# A helical minibinder against a NERD domain-containing protein

The starting design is a 64-residue minibinder that lays three helices against its target, a NERD domain-containing protein from Alteromonadales.

Starting binder: MSKEEVLRRFMALPPFTPEEAAEVRREHEEFQREQRRRGVRSNADQLIASVAHLERVRARRAAR

Target: MATANELIGLQALGYQVFHDVQADGFNIDHLVIGKNGVFAIETKGRHKRNKDLRQTNGNGGGSGSSSGKKGYEVFYKDGRLNFPSWTETKPIEQAERQAKWVSQWLTKATGSPVAATPALVFPGWYVTSQSKPPFPILNHKQLVGTIPKLKTQDLTQQQVDTIIYQVAQRCLSKSEVGK

Backbone model:
Amino acid sequence: MATANELIGLQALGYQVFHDVQADGFNIDHLVIGKNGVFAIETKGRHKRNKDLRQTNGNGGGSGSSSGKKGYEVFYKDGRLNFPSWTETKPIEQAERQAKWVSQWLTKATGSPVAATPALVFPGWYVTSQSKPPFPILNHKQLVGTIPKLKTQDLTQQQVDTIIYQVAQRCLSKSEVGK
Amino acid sequence: MSKEEVLRRFMALPPFTPEEAAEVRREHEEFQREQRRRGVRSNADQLIASVAHLERVRARRAAR
């Protein structure tokens, strides 16, 4: 919900946005299409732990700790997502696989190369990077400021319209005629 | 409404103005709750509902 609301801001900038695009055995949370590329956005909800939040609000800075990053921060480093008291790698792998699927699908559907870029979004988290991530790893409020600045794949308006048509057609193919 | 008709209407929609986007954003949570209440689950139903929602916003704005 929070991510979908932010993506309306991209539509005002000329992007087309689709939500919950059904793929083969999984869904793509958001597909964003514009002249600077096709973006497959994966949104991950993570609950903050009360233990971590208490440390952030209070006097949580243990000696030698990097805890100035608070109980609501996640940072990327060398292939890992580092939350306050746990780490994850699977969301990165998932985002990459989904973007690869989109690339293959749209290349075949349009007859032209489409190189979808993944993006991983953690609503409600302060998101930073301590090494260069392989693709954008963001808070949802950063989407409108970040997506238009990415230099991924330059597309003509005709190419954009063709991709949009194919995505819309796929979405509609899941409907029964006459309901 | 046929899939071909929905697709035609979708592809013919003008780009969002900033004012339209702001209005759609204000209604977004209520629109999503309404879709869940009505049992909208398929991509097709979502696209149809989104087209209808934008058309309602535009009709409201044109009436003023």
């Amino acid at each position: 919900m929070a991510t979908a609301n932010e993506l309306i801001g991209l539509q005002a900038l000329g992007y087309q946005v689709f939500h919950d695009v059904q793929a083969d055995g999984f869904n793509i949370d958001h597909l964003v299409i514009g002249k600077n590329g096709v973006f497959a956005i994966e949104t991950k909800g993570r609950h903050k732990r009360n233990k971590d939040l208490r440390q952030t609000n209070g006097n949580g800075g243990g000696s030698g700790s990097s805890s100035g990053k608070k109980g609501y921060e996640v940072f990327y480093k060398d292939g890992r997502l580092n939350f306050p008291s746990w780490t994850e790698t699977k969301p990165i792998e998932q985002a990459e696989r989904q973007a690869k699927w989109v690339s293959q699908w749209l290349t075949k559907a349009t007859g032209s190369p489409v190189a979808a870029t993944p993006a991983l979004v953690f609503p409600g988290w302060y998101v930073t990077s301590q090494s260069k991530p392989p693709f954008p790893i963001l808070n949802h409020k950063q989407l409108v400021g970040t997506i238009p600045k990415l230099k991924t794949q330059d597309l003509t308006q005709q190419q954009v319209d063709t991709i949009i048509y194919q995505v819309a057609q796929r979405c509609l193919s899941k409907s029964e005629v006459g309901k | 409404m046929s899939k071909e008709e929905v697709l035609r209407r979708f592809m013919a929609l003008p780009p969002f103005t900033p004012e339209e986007a702001a209005e759609v954003r204000r209604e977004h949570e209520e629109f999503q709750r309404e879709q869940r209440r009505r049992g909208v689950r398929s991509n097709a139903d979502q696209l149809i509902a989104s087209v209808a929602h934008l058309e309602r916003v535009r009709a409201r704005r044109a009436a003023r």

The binder's first helix covers a largely hydrophobic surface formed by target Phe18, Ile164, Tyr165, Ala168 and Leu172. Its second runs along the target's N-terminal helix, around Ile8 and Ala12, and its third begins beside target Cys171. Every structure and binding effect described here is computed, and none is measured. Each trial edits the best design so far, called the baseline.

## Around Leu172 and Ala12

Suppose the binder takes Lys3→Ser and Val6→Leu together: is that an upgrade? No, it is a large predicted downgrade. Both original residues rest on target Leu172, and the variant cannot be placed reliably on the target. One side chain shrinks while the other grows, and this trial cannot separate their effects.

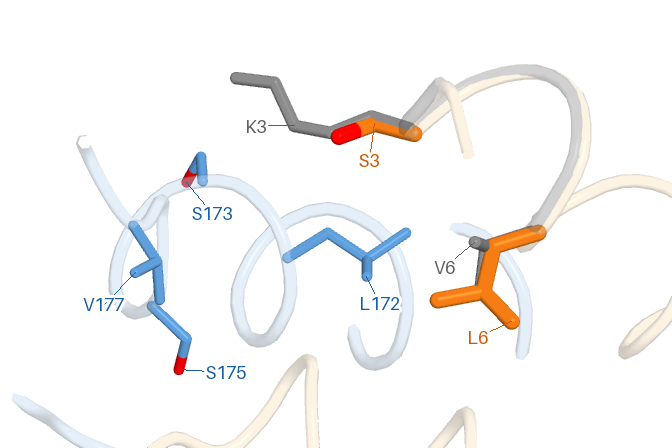
Lys3→Ser and Val6→Leu near target Leu172 and Ser175, with old side chains gray, new ones orange and target residues blue. Dashes in these pictures mark polar contacts in a single prediction; some don't hold up in repeat predictions, and the text doesn't count them.

Would the Ser42→Ala variant be a stronger or a weaker candidate? Weaker, by the prediction. This binder loop residue has no consistent target contact as serine, whereas alanine meets target Ser175. The added contact does not explain the decline; perhaps the hydroxyl helps cap the third helix, which starts just after it.

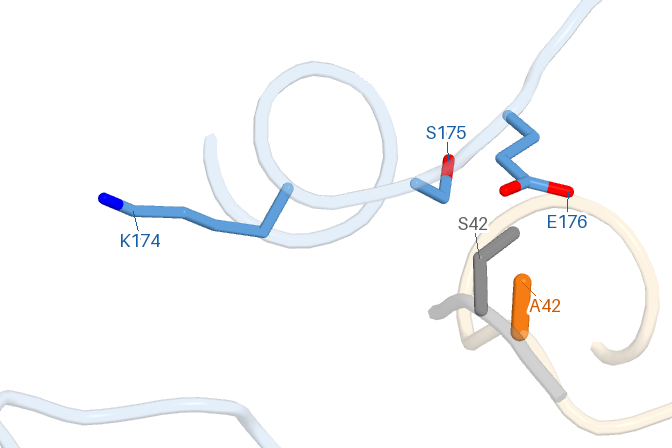
Ser42→Ala beside target Lys174, Ser175 and Glu176.

How does Ala21→Glu compare with the baseline? It probably underperforms by a wide margin. Ala21, in the binder's second helix, sits against target Ala12, and with glutamate no dependable binding arrangement emerges. Two facing alanines let helices approach closely, likely leaving little room for a long, charged side chain.

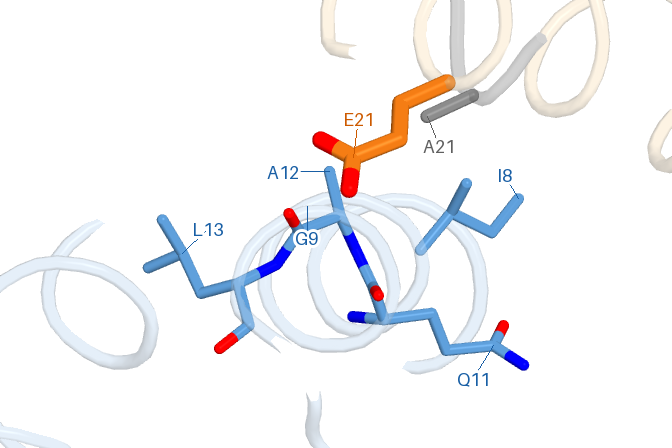
Ala21→Glu, laid onto the earlier design's pose, near target Ile8, Gln11 and Ala12.

## The third helix and the target's C-terminal stretch

If we swap in Ser50→His, is that an upgrade? Yes, a large predicted upgrade, and it becomes the baseline. Serine at this third-helix position makes no lasting contact, while histidine just grazes target Gln11. Elsewhere, binder Arg25, Arg41 and Ser42 gain contacts with target Asn5, Val177 and Glu176, respectively. The larger ring may help seat the whole binder, since its own light touch hardly accounts for the gain.

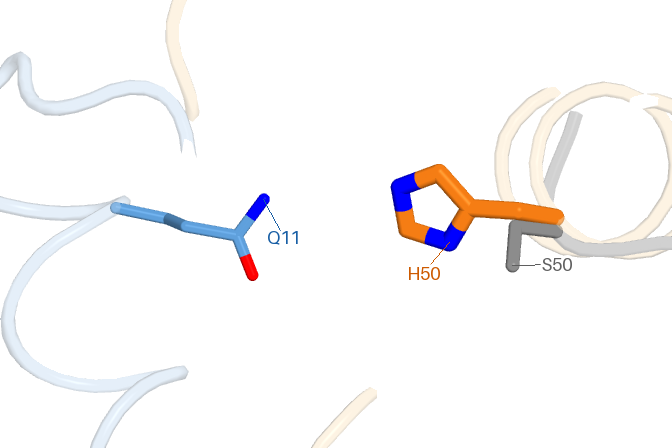
Ser50→His near target Gln11.

Is Lys3→Ser alone a stronger or a weaker candidate? Much weaker, the modelling suggests. In this baseline, binder Lys3 lies against target Leu172 and hydrogen-bonds to its backbone and to target Ser175. Serine only brushes Leu172, and the contacts just gained by binder Arg25, Arg41 and Ser42 disappear. A small polar residue seems a poor cover for this hydrophobic spot.

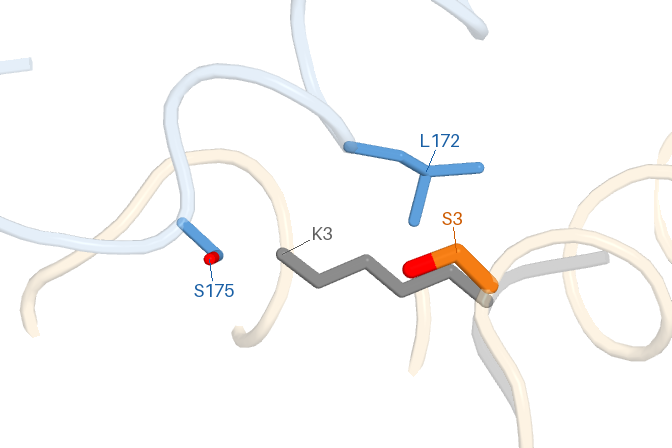
Lys3→Ser beside target Leu172 and Ser175.

How does Ala44→Arg measure up? It probably falls far below the baseline. Near the start of the binder's third helix, Ala44 makes backbone-to-backbone hydrogen bonds with target Cys171 and Lys174 and touches target Leu172. Arginine keeps the Cys171 bond and the Leu172 contact but loses the Lys174 bond. Binder Asn43 also loses its backbone bond to Lys174, and binder Lys3 loses both of its hydrogen bonds. In this setting, the larger residue appears to unsettle the surrounding network.

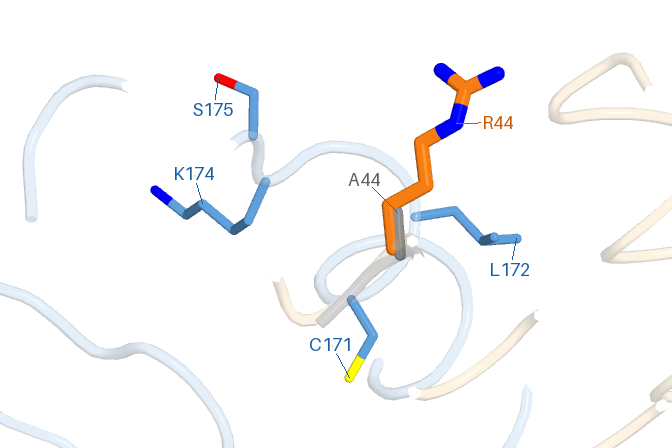
Ala44→Arg among target Cys171, Leu172, Lys174 and Ser175.

## Along the target's N-terminal helix

Suppose we combine Thr17→Ala with His28→Asp: would binding improve? No, a steep downgrade is predicted. Binder Thr17, in a loop, only skims target Ala12, while His28, in the second helix, lies across target Ala4, Asn5 and Ile8. The variant finds no convincing position on the target. Trading a ring for a short, charged group beside Ile8 is a plausible cause, but neither edit is tested alone.

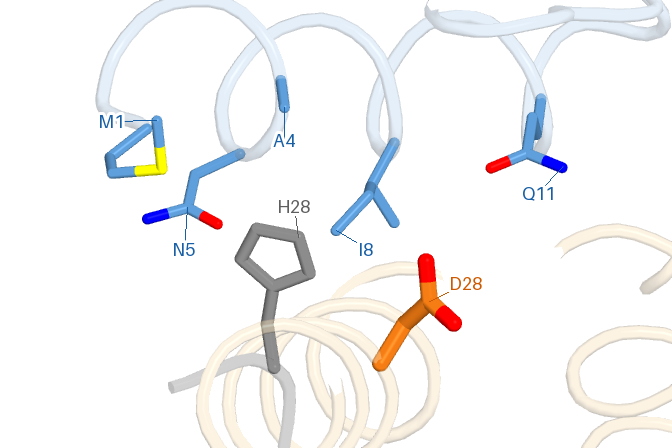
His28→Asp near target Ala4, Asn5 and Ile8.

Would Phe16→Met make a stronger or a weaker candidate? Stronger, according to the prediction, so it is carried forward. Both side chains reach from the loop after the binder's first helix to target Gln11, and the variant gives up the bond from binder Lys3 to the target's Leu172 backbone. These contacts do not explain the improvement, although flexible methionine may fit more easily than a rigid ring.

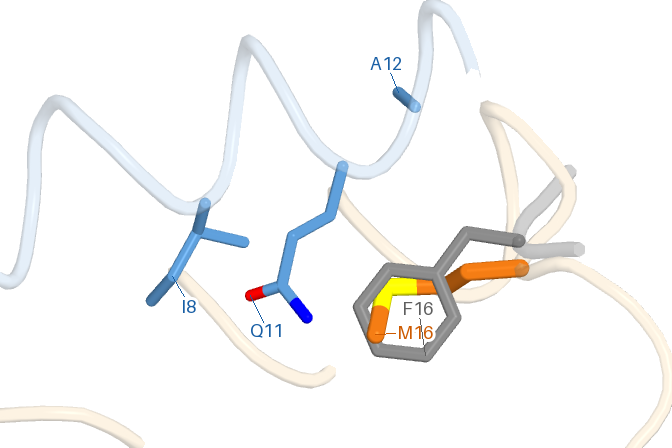
Phe16→Met near target Ile8, Gln11 and Ala12.

## Backbone pairing at Cys171, and the contact with Ile8

How do Val6→Phe and Ala44→Arg together compare with the baseline? They probably outperform it, and both are carried forward. Binder Phe6 rests on target Leu172, as valine does. Binder Arg44 retains alanine's backbone bond to target Cys171 and its contacts with target Leu172 and Ser175, adding a backbone bond to target Lys174. Binder Met11 now reaches target Asp161, and binder Leu47 reaches target Phe18.

The same arginine edit fares badly earlier, so its effect may depend on its surroundings. Both Phe6 and Met16 are new since then, and no single residue can take the credit.

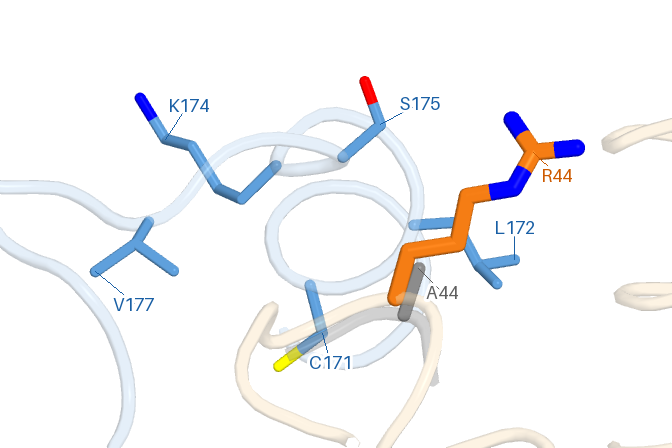
Ala44→Arg beside target Cys171, Leu172, Lys174 and Ser175.

Would swapping in Val24→Ala and Asn43→Arg be an upgrade? No, the prediction is a downgrade. In the binder's second helix, alanine nearly loses the contact that valine makes with target Ile8. Binder Asn43 hydrogen-bonds to the backbones of target Asp20, Gln22 and Lys174. Arginine keeps only the first of these, while gaining a salt bridge to Asp20 and a hydrogen bond to target Asn27. Binder Arg44 loses its Lys174 bond, too. Either edit could be responsible, but a new salt bridge evidently does not guarantee a better design.

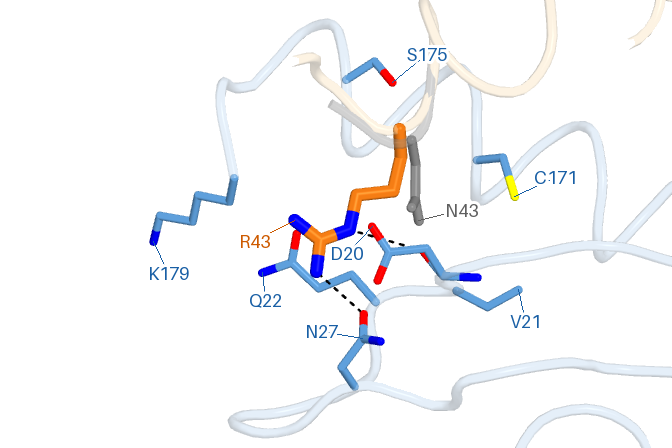
Asn43→Arg near target Asp20, Gln22 and Asn27.

Is the Val24→Thr variant stronger or weaker? Neither; its predicted binding is equivalent, and the baseline stays. Threonine still rests on target Ile8, though binder Arg25 loses some contact with target Asn5. Threonine shares valine's branched shape, which may matter more here than being entirely nonpolar.

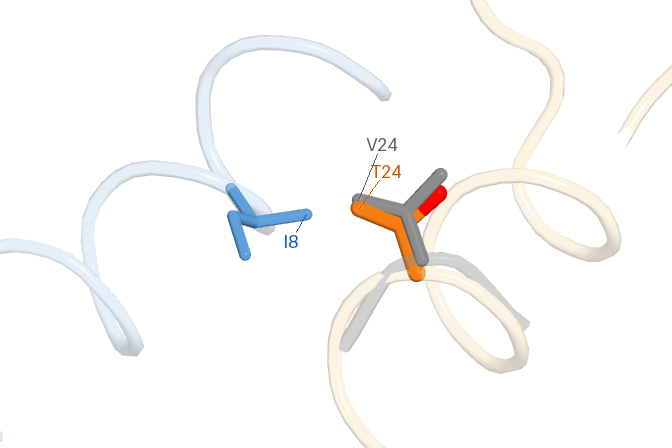
Val24→Thr against target Ile8.

## The surface from Phe18 to Leu172

How does Lys3→Leu fare against the baseline? It probably matches it, so lysine stays. By now binder Lys3 simply leans on target Leu172, without its earlier hydrogen bonds. Leucine touches Leu172 only lightly, and binder Arg44 gains a bond to that residue's backbone. The positive charge thus seems dispensable here. Serine also touches lightly, yet does far worse on an earlier baseline, so contacts alone do not explain the difference.

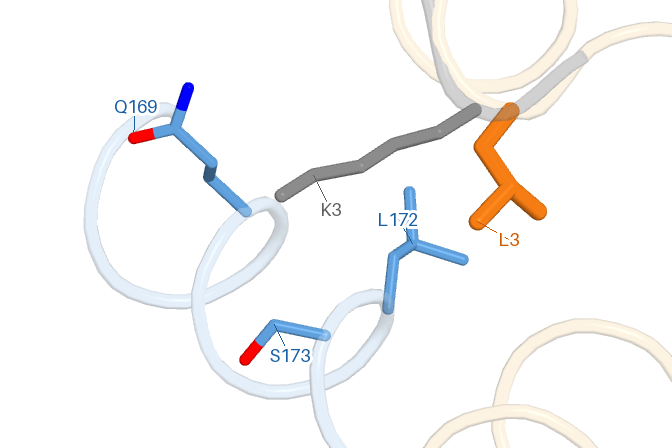
Lys3→Leu near target Gln169, Leu172 and Ser173.

Suppose we introduce Glu29→His and Leu47→Phe: is that an upgrade? No, the prediction is more of a wash, and neither is kept. Histidine, in the binder's second helix, meets target Met1 more fully than glutamate does. Phenylalanine, in the third, keeps leucine's contacts with target Phe18, Ala168 and Leu172 and adds target Cys171. Meanwhile, binder Arg25 loses its hydrogen bond to target Asn5, and binder Asn43 its contact with target Val21. Gains and losses may cancel.

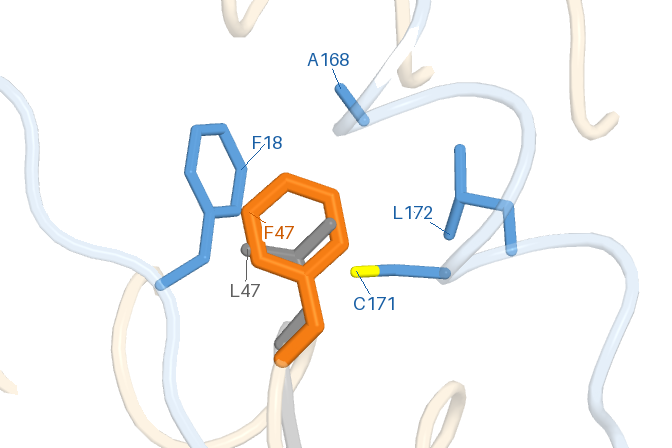
Leu47→Phe among target Phe18, Ala168, Cys171 and Leu172.

Would Met11→Val with Leu47→Ile be a stronger or a weaker candidate? Far weaker, the calculations indicate. Binder Met11 spans target Asp161, Ile164 and Tyr165, while binder Leu47 covers target Phe18, Ala168 and Leu172. The variant has no reliable modelled fit. Both replacements are hydrophobic but branch next to the backbone, which can cost reach and helix stability. Their shares of the loss are unknown.

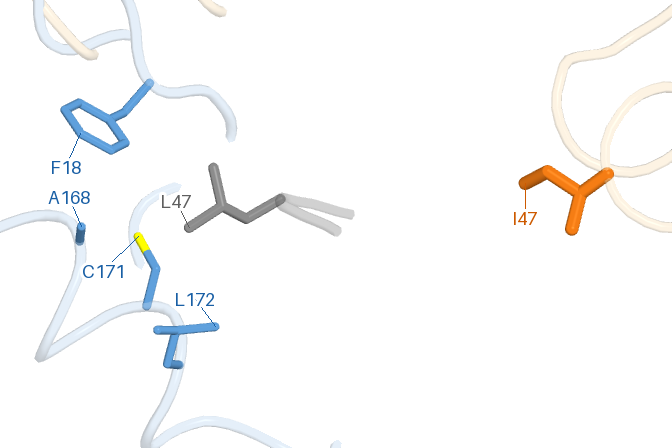
Leu47→Ile, laid onto the earlier design's pose, near target Phe18, Ala168 and Leu172.

How does Phe10→Thr compare with the baseline? It probably underperforms severely. From the binder's first helix, Phe10 bridges target Gln16 and Phe18 on a strand and target Ile164 and Ala168 on a helix. With threonine, the binder's placement becomes uncertain. A short, polar side chain presumably cannot fill the space the ring occupies.

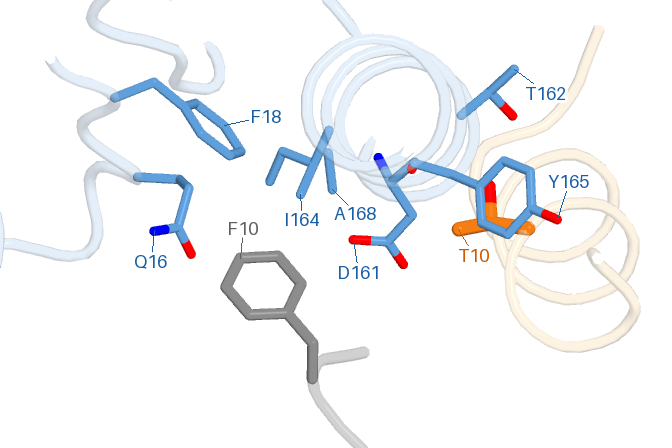
Phe10→Thr, laid onto the earlier design's pose, near target Gln16, Phe18, Ile164 and Ala168.

## What the target asks of a binder

The best design overall carries Val6→Phe, Phe16→Met, Ala44→Arg and Ser50→His. It is predicted to bind far better than the start, with a confidently modelled interface in which binder His50 now rests on target His19.

Final binder: MSKEEFLRRFMALPPMTPEEAAEVRREHEEFQREQRRRGVRSNRDQLIAHVAHLERVRARRAAR

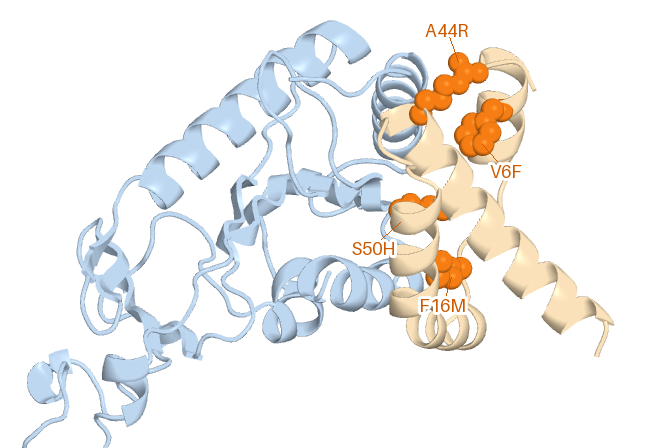
The final complex, with the target pale blue, the binder pale orange and the side chains that differ from the start as orange spheres.

The predictions favor substantial hydrophobic cover from target Phe18 across to Leu172, supplied by binder Phe6, Leu7, Phe10, Met11 and Leu47. Phe10 has the clearest individual support. Along the target's N-terminal helix, they favor small Ala21, branched valine or threonine at binder position 24, and Met16, with His28 retained beside target Ile8. On the third helix, they favor His50 and the backbone bonds that binder Asn43 and Arg44 make around target Asp20, Gln22, Cys171 and Lys174, preceded by binder Ser42. Binder position 3 accepts lysine or leucine.

The predictions argue against serine at binder position 3, a small polar residue at 10, a long charged one at 21, and combining valine at 11 with isoleucine at 47. Arginine at binder position 44 also calls for caution, since it is favored only in the company of Phe6 and Met16.